# Nanobody design against the RimO N-terminal domain

The target is the N-terminal MTTase domain of RimO from Anaeromyxobacter sp., the methylthiotransferase that modifies ribosomal protein uS12.

Target sequence: TRVYLHTLGCPKNRVDSEVMLGTLTGAGYRLERDPAQADVIVVNTCGFIESAKEESVDAIVELAGMKQEGRCKKLVVTGCLVQRHAEELSAELPEVDHFLGTGAYAEIARVVSDAQA

The binder is a nanobody (VHH) of 126 residues. Starting sequence: EVQLLESGGGLVQAGDSLRLSCAASGRTSSIRRMGWFRQAPGKEREFVAAILRLFGLKYYADSVKGRFTISRDNAKNTVYLQMNSLKPEDTAIYYCAAGSSLSRRYTRNPNYVDYWGQGTQVTVSS

This is the structural model for those sequences.
Amino acid sequence: TRVYLHTLGCPKNRVDSEVMLGTLTGAGYRLERDPAQADVIVVNTCGFIESAKEESVDAIVELAGMKQEGRCKKLVVTGCLVQRHAEELSAELPEVDHFLGTGAYAEIARVVSDAQA
Amino acid sequence: EVQLLESGGGLVQAGDSLRLSCAASGRTSSIRRMGWFRQAPGKEREFVAAILRLFGLKYYADSVKGRFTISRDNAKNTVYLQMNSLKPEDTAIYYCAAGSSLSRRYTRNPNYVDYWGQGTQVTVSS
């Protein structure tokens, strides 16, 4: 199973993405650098300022296209945008299979495994 | 079916302000963005501004940034374009546009507009 991780926003998101990458590789997932070839896509979002929200929404929408144009079976969205706006995101983005808040990064391998089921 | 009804166009002098409205009616639940395009005589229809339902995110053409403000009244399914510091170059027919795509890339592309209004004329004299 190949996982693409897209990281947006601030330096703290980069650290959180490194934690998630370590968890995924420790669980035996292969990391993919081309989102069109990924079975699972994870988007680590930022939402503290309007331009970061714009970037995050744009990235989610673009990568959701890989469910039709690529190999993506599951789309997971995480990060501070999710932590702050989970209900609104869930209502507006039915293409996203799982939302994880910032406190749940350690659960990424379990969520990716559920996305495969 | 969605219908879009524009209002607020007219003749003004350079430097004036004008506010356009676009009311959406019908089956509006699929609309995820609304906005405005404009077409001057002899030119192609060009993007002006858009507002997304999600977060109220706003996008503007470079030529109008700082002068135009898009806003929305969700209770009325209505979007507004406040046009300040108008210039003769802003003279055009302004079209309300609505679509289901949230992509920033597609927001500026008239081919991804699902519904158009009939247009309202804005004329800015020098």

The site is largely helical. Target residues Val57, Val61, Leu81, Leu89 and Leu93 provide nonpolar surface, alongside Lys53, His85, Pro94 and the acidic Glu54, Asp58, Glu62, Glu69, Glu88, Glu92 and Glu95. Numbering is sequential along each chain and follows no antibody scheme.

All structures here are computed, so every effect on binding is a prediction rather than a measurement. Each step changes the reference, meaning the best design so far, and is compared with it.

## Leu57→Asp/Tyr59→His

Both changes are in CDR2 of the binder. Leu57 rests against target Glu54 and Val57, while Tyr59 only grazes Glu54. With Leu57→Asp/Tyr59→His, predicted binding comes out much weaker than for the reference, and the starting design stays.

The variant has no reliably modelled placement on the target. An aspartate would bring negative charge near Glu54 and remove nonpolar cover from Val57, but the histidine may share responsibility.

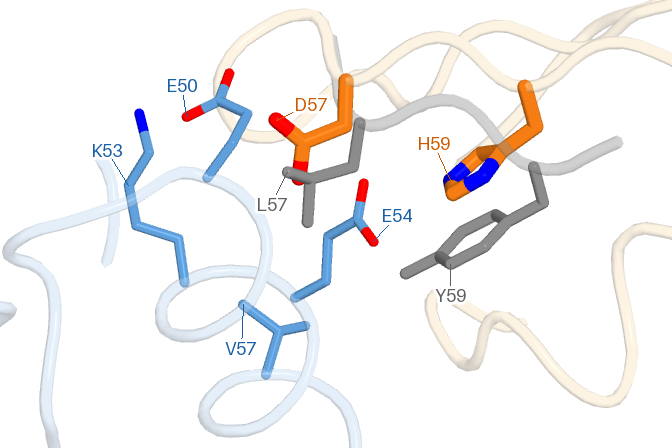
Leu57→Asp/Tyr59→His beside target Glu50, Lys53, Glu54 and Val57, with old side chains in gray, new ones in orange and target residues in blue. Here and below, any dashes link polar atoms that lie close in one sampled model; the description keeps to bonds found in a majority of the models.

## Tyr106→Gln

Binder Tyr106, in CDR3, has no consistent contact with the target. As a result of Tyr106→Gln, predicted affinity is gained, and this variant becomes the reference.

The glutamine makes no lasting contact either, so the contacts do not explain the gain. An indirect effect on the shape of CDR3 is possible.

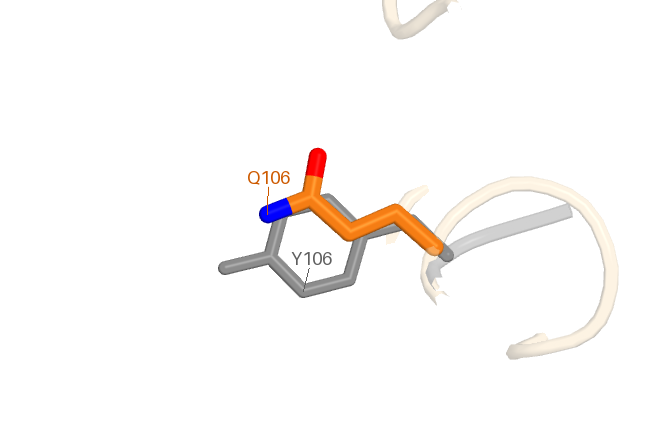
Tyr106→Gln, with no target residue near enough to draw.

## Arg53→Gly

Binder Arg53, in CDR2, lies against target Glu92 and forms a salt bridge with it. Under Arg53→Gly, the interface is expected to become much weaker, so the arginine stays.

Glycine merely brushes Glu88. Removing the side chain takes away both charge pairing and packing at Glu92, which probably accounts for the loss. Glycine may also loosen the loop.

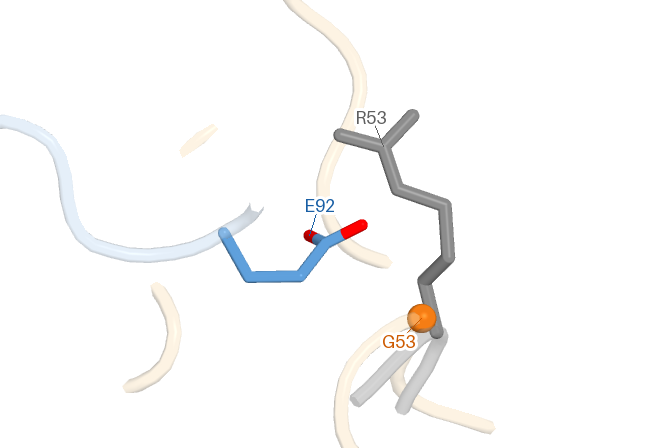
Arg53→Gly beside target Glu92.

## Phe55→Lys/Leu102→Ile

In CDR2, binder Phe55 nestles among target Lys53, Val57, Leu81, His85, Glu88 and Leu89, with a backbone hydrogen bond to Glu88. In CDR3, Leu102 touches target Val61. The predicted binding verdict for Phe55→Lys/Leu102→Ile is much worse, and neither change is kept.

No dependable bound arrangement emerges. Putting a charge among the nonpolar groups that surround the ring seems more disruptive than exchanging leucine for its isomer, although this step cannot separate the two.

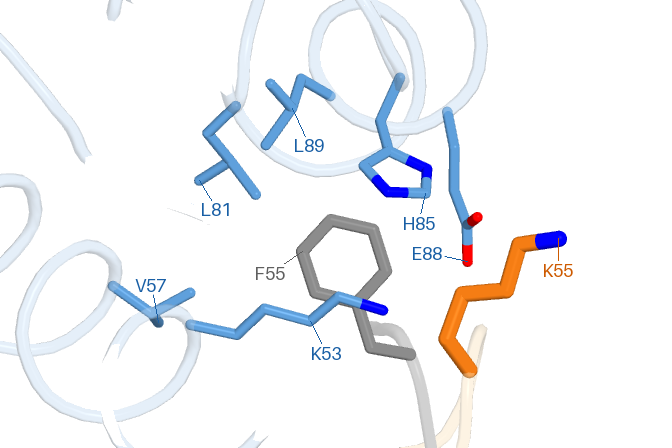
Phe55→Lys, with the variant laid onto the earlier design's pose, among target Lys53, Val57, Leu81, His85, Glu88 and Leu89.

## Arg32→Asn/Ser103→Thr

Binder Arg32, in CDR1, forms a salt bridge with target Glu95 and a hydrogen bond to the backbone of Glu92. Ser103, in CDR3, lightly touches target Asp58 and Val61. For Arg32→Asn/Ser103→Thr, computed binding is far lower, and the reference stands.

The position of this variant on the target is uncertain. Asparagine is shorter than arginine and uncharged, so it cannot preserve the salt bridge. That is a plausible cause, though the added branch of threonine could also matter.

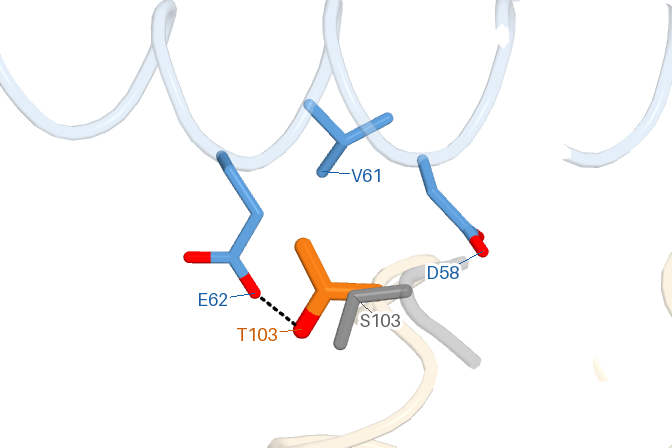
Ser103→Thr near target Asp58, Val61 and Glu62.

## Ser100→Ala

Binder Ser100, in CDR3, does not engage the target consistently. With Ser100→Ala, predicted binding comes out about equal to the reference, which remains in place.

Alanine also stays clear of the target. The serine hydroxyl appears to contribute little here.

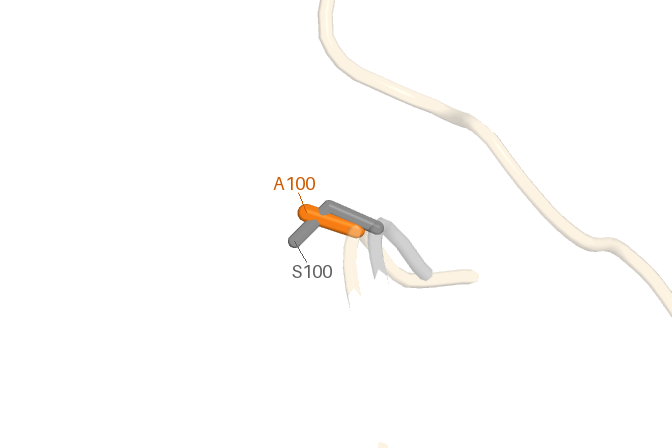
Ser100→Ala, with no target residue within drawing range.

## Ser100→Ala/Ser101→Gly

The same alanine now comes with a change to its CDR3 neighbour, Ser101. Neither serine holds a stable contact with the target. As a result of Ser100→Ala/Ser101→Gly, modelled affinity rises, and both changes enter the reference.

The new residues do not bind the target directly, but binder Arg105 regains the salt bridge to target Glu62 that it has in the starting design. Since alanine alone has little effect, the gain points to glycine, by itself or in combination. Its backbone freedom may let CDR3 present Arg105 more favorably.

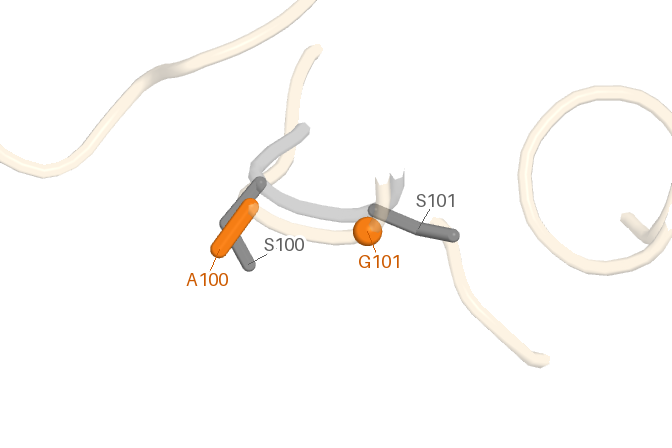
Ser100→Ala/Ser101→Gly, with no target residue close enough to show.

## Ser103→His

In the current reference, binder Ser103 sits against target Val61 and Glu62 and hydrogen-bonds to Glu62. Under Ser103→His, the interface is predicted to become neither stronger nor weaker, and serine is retained.

Histidine leans on Asp58 instead. One contact may compensate for the others, which suggests that the serine's hydrogen bond is replaceable.

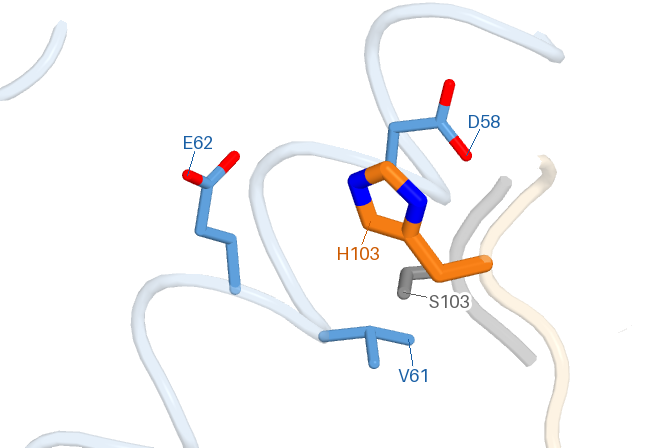
Ser103→His near target Asp58, Val61 and Glu62.

## Arg105→Thr

Binder Arg105, in CDR3, pairs with target Glu62 through a salt bridge. With Arg105→Thr in the binder, the predicted verdict is worse binding, so the change is dropped.

Threonine finds no regular partner on the target. It probably lacks both the reach and the positive charge needed to engage this acidic part of the helix.

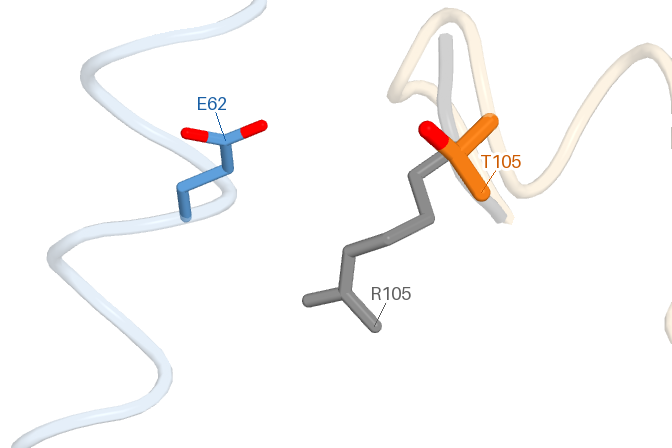
Arg105→Thr near target Glu62.

## Phe55→Glu/Arg105→Gly

Binder Phe55 contacts target Val57, Leu81, His85, Glu88 and Leu89 and makes its backbone hydrogen bond to Glu88. Arg105 bridges to Glu62. For Phe55→Glu/Arg105→Gly, expected binding is far lower, and the reference is unchanged.

The model gives no trustworthy docking for this variant. Glutamate would place a negative charge among nonpolar residues and near Glu88, while glycine removes a salt bridge. Both changes could contribute.

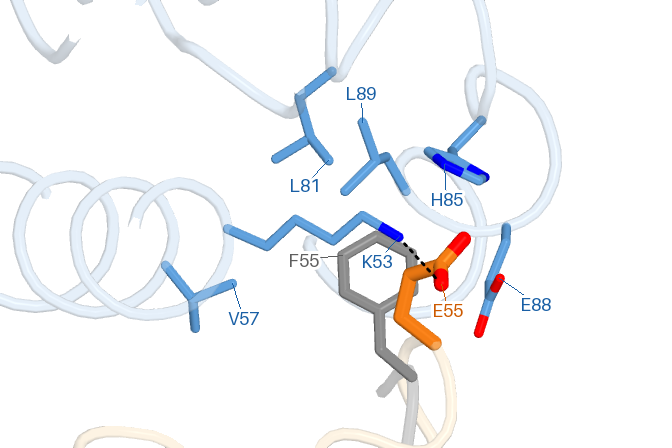
Phe55→Glu among target Lys53, Val57, Leu81, His85, Glu88 and Leu89.

## Arg32→Lys/Ser103→Arg

Binder Arg32 links to target Glu95 and the Glu92 backbone, while Ser103 touches Val61 and hydrogen-bonds to Glu62. With Arg32→Lys/Ser103→Arg, predicted binding comes out weaker than for the reference, and the pair is set aside.

Lys32 keeps the backbone hydrogen bond but loses the Glu95 salt bridge. Arg103 packs against Val61 and Glu62 and forms salt bridges with Glu62 and Glu69. Meanwhile, binder Arg104 loses its backbone hydrogen bond to target Asp58, and Arg105 loses its bridge to Glu62. The new arginine may be displacing its neighbours, but the loss cannot be assigned to either change alone.

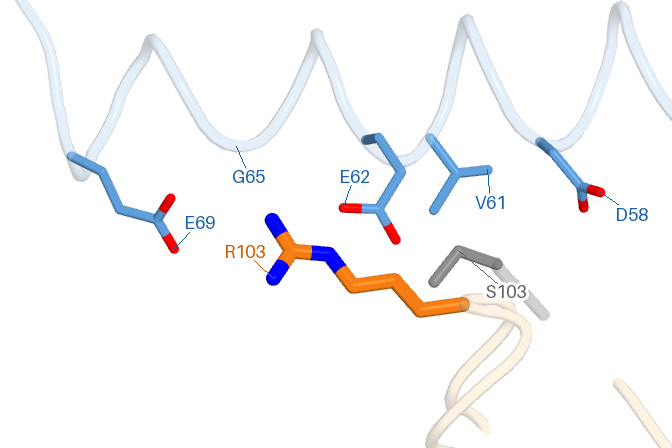
Ser103→Arg near target Asp58, Val61, Glu62, Gly65 and Glu69.

## Leu54→Phe

Binder Leu54, in CDR2, fits among target Val57, Glu88, Leu89, Glu92 and Leu93. As a result of Leu54→Phe, much predicted affinity is lost, so leucine stays.

The ring still touches Val57, Leu89, Glu92 and Leu93, but exchanges Glu88 for Val61. Binder Ser103 also loses its hydrogen bond to Glu62. Both side chains are hydrophobic, so the likely problem is shape: the larger, rigid ring may shift how the binder sits.

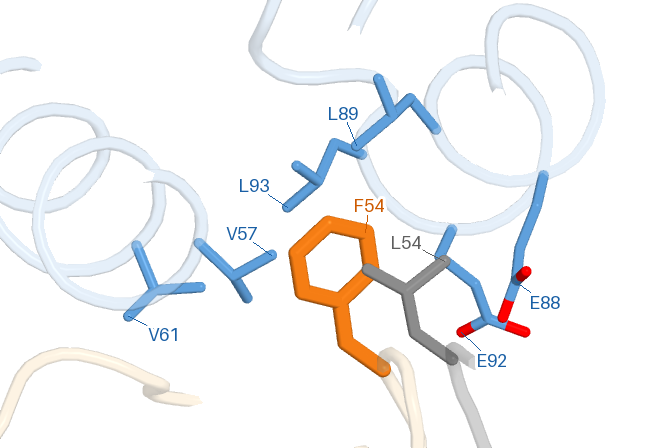
Leu54→Phe among target Val57, Val61, Glu88, Leu89, Glu92 and Leu93.

## Phe55→Asn/Arg104→Lys

Binder Phe55 occupies the patch around target Val57, Leu81, His85, Glu88 and Leu89. Arg104, in CDR3, rests on target Asp58 and shares a backbone hydrogen bond with it. Under Phe55→Asn/Arg104→Lys, the modelled interface becomes much weaker, and neither change goes forward.

No convincing complex is predicted. Small, polar asparagine would cover the patch poorly, whereas lysine at least preserves the charge of Arg104. Position 55 is therefore the likelier cause, though it is not isolated here.

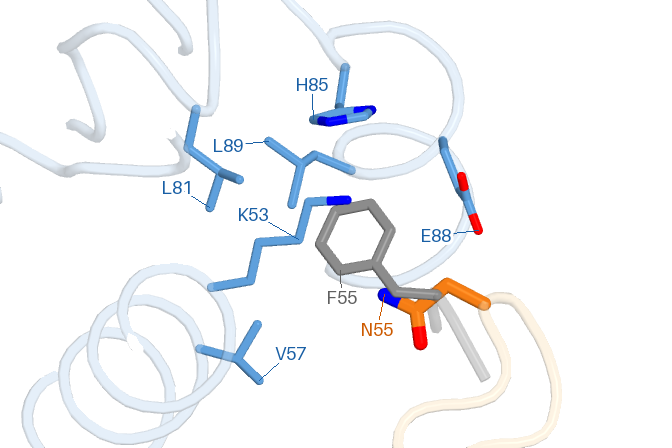
Phe55→Asn, with the variant overlaid on the earlier design's pose, among target Lys53, Val57, Leu81, His85, Glu88 and Leu89.

## Phe55→His

This step changes only binder Phe55, whose ring spans from target Val57 to Leu81, His85, Glu88 and Leu89. The computed verdict on Phe55→His is much worse binding, and phenylalanine is retained.

Histidine touches only Lys53 and Val57, and the backbone hydrogen bond to Glu88 disappears. Binder Tyr59 gains a hydrogen bond to target Asp58, while Ser103 loses its contact with Val61 and its hydrogen bond to Glu62. A ring is apparently insufficient when it is smaller and more polar.

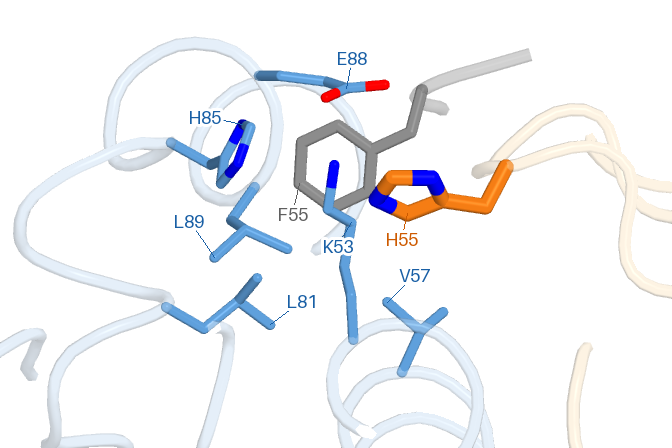
Phe55→His among target Lys53, Val57, Leu81, His85, Glu88 and Leu89.

## Phe55→Val

Binder Phe55 again starts from its broad contact with target Val57, Leu81, His85, Glu88 and Leu89. For Phe55→Val, predicted binding is lower, and the reference holds.

Val55 makes backbone hydrogen bonds to Lys53 and Glu88 but packs only against His85. Binder Arg104 gains a salt bridge to target Glu54, while Leu102 leaves Val61 and Ser103 leaves Glu62. The loss is milder than with histidine, suggesting that nonpolar character helps but that valine is too small to fill the space.

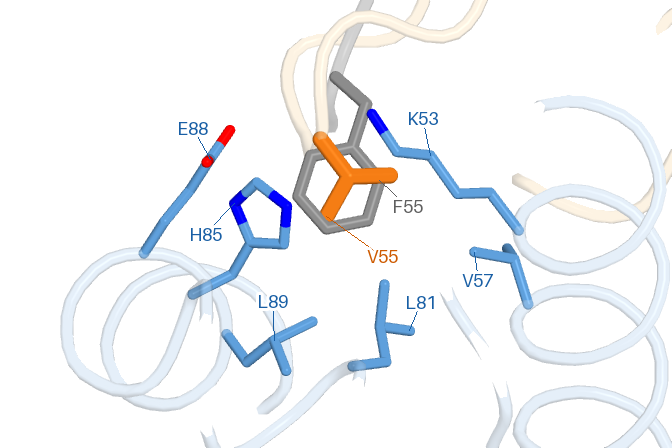
Phe55→Val among target Lys53, Val57, Leu81, His85, Glu88 and Leu89.

## Tyr59→Lys

Binder Tyr59, in CDR2, now lies against target Glu54. With Tyr59→Lys, predicted binding comes out stronger than for the reference, and the variant takes its place.

Lys59 forms salt bridges with Glu54 and Asp58. In CDR3, Arg104 gains a backbone hydrogen bond to target Glu62, and Arg105 gains a bridge to Glu69. Phe55 gives up its backbone hydrogen bond to Glu88, and Ser103 loses its Val61 contact and its hydrogen bond to Glu62. A flexible, positive side chain between acids on adjacent helical turns probably outweighs these losses.

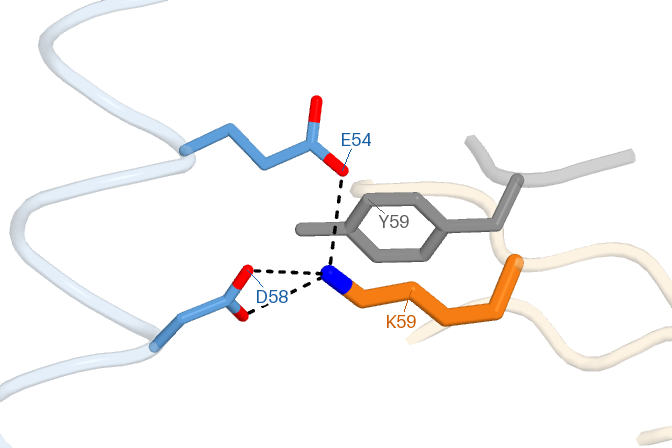
Tyr59→Lys beside target Glu54 and Asp58.

## Leu52→Ile/Arg53→Leu

In CDR2, binder Leu52 just skims target Val57, while Arg53 packs and pairs with Glu92. As a result of Leu52→Ile/Arg53→Leu, predicted affinity falls sharply, and both changes are discarded.

Neither new residue maintains contact with the target, and binder Arg105 loses its bridge to Glu69. Together with the glycine result, this suggests that position 53 needs charge and reach that nonpolar bulk cannot supply. The isoleucine may also contribute.

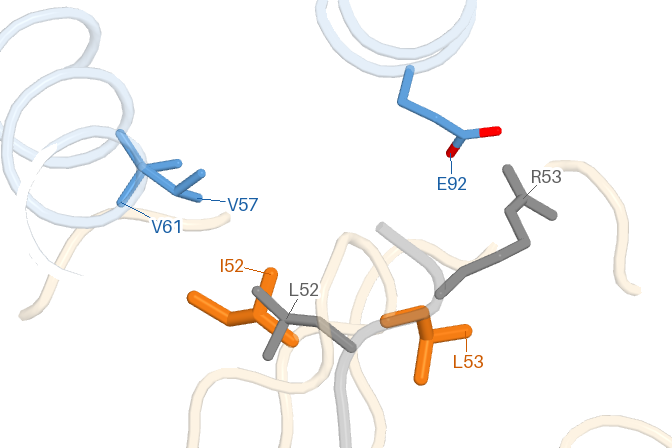
Leu52→Ile/Arg53→Leu near target Val57, Val61 and Glu92.

## The resulting design

The best design overall carries Tyr59→Lys/Ser100→Ala/Ser101→Gly/Tyr106→Gln. It is predicted to bind far better than the starting nanobody, and its interface is modelled with confidence.

Final sequence: EVQLLESGGGLVQAGDSLRLSCAASGRTSSIRRMGWFRQAPGKEREFVAAILRLFGLKKYADSVKGRFTISRDNAKNTVYLQMNSLKPEDTAIYYCAAGAGLSRRQTRNPNYVDYWGQGTQVTVSS

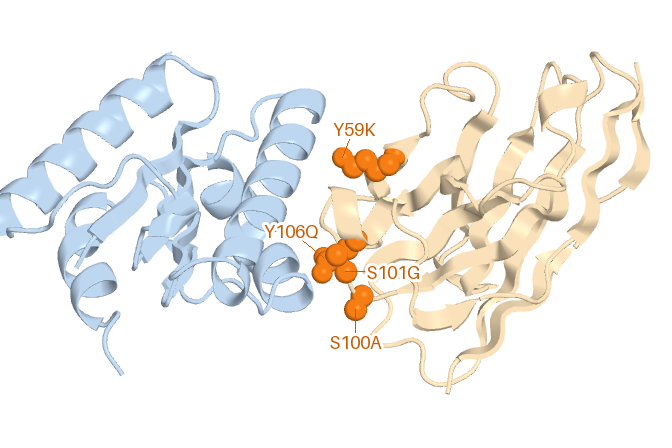
The whole final complex, with the target in pale blue, the binder in pale orange and side chains that differ from the start as orange spheres.

## What this target wants from a binder

The predictions favor a closely fitted hydrophobic center. Binder Leu54 covers target Val57, Leu89 and Leu93, and Phe55 supplies a large nonpolar ring against Val57, Leu81, His85 and Leu89. Binder Leu57 and Leu102 extend the packing onto target Val57 and Val61, although neither is changed on its own.

Around this center, the predictions favor long, positive side chains facing the target's acids: binder Arg53 at Glu92, Lys59 at Glu54 and Asp58, and Arg105 at Glu62 or Glu69. Arg32 at Glu95 fits the pattern, with evidence only from paired changes. Away from direct contact, CDR3 appears to benefit from Gln106 and from Gly101 alongside Ala100.

The models argue against a bulkier ring at binder position 54, a smaller or polar residue at 55, and removal of the charge at 53 or 105. Acidic substitutions at 55 and 57 also look unfavorable, though each comes with a second change. Added positive charge seems most useful where it reaches a target acid while preserving the central packing and the pairing of nearby arginines.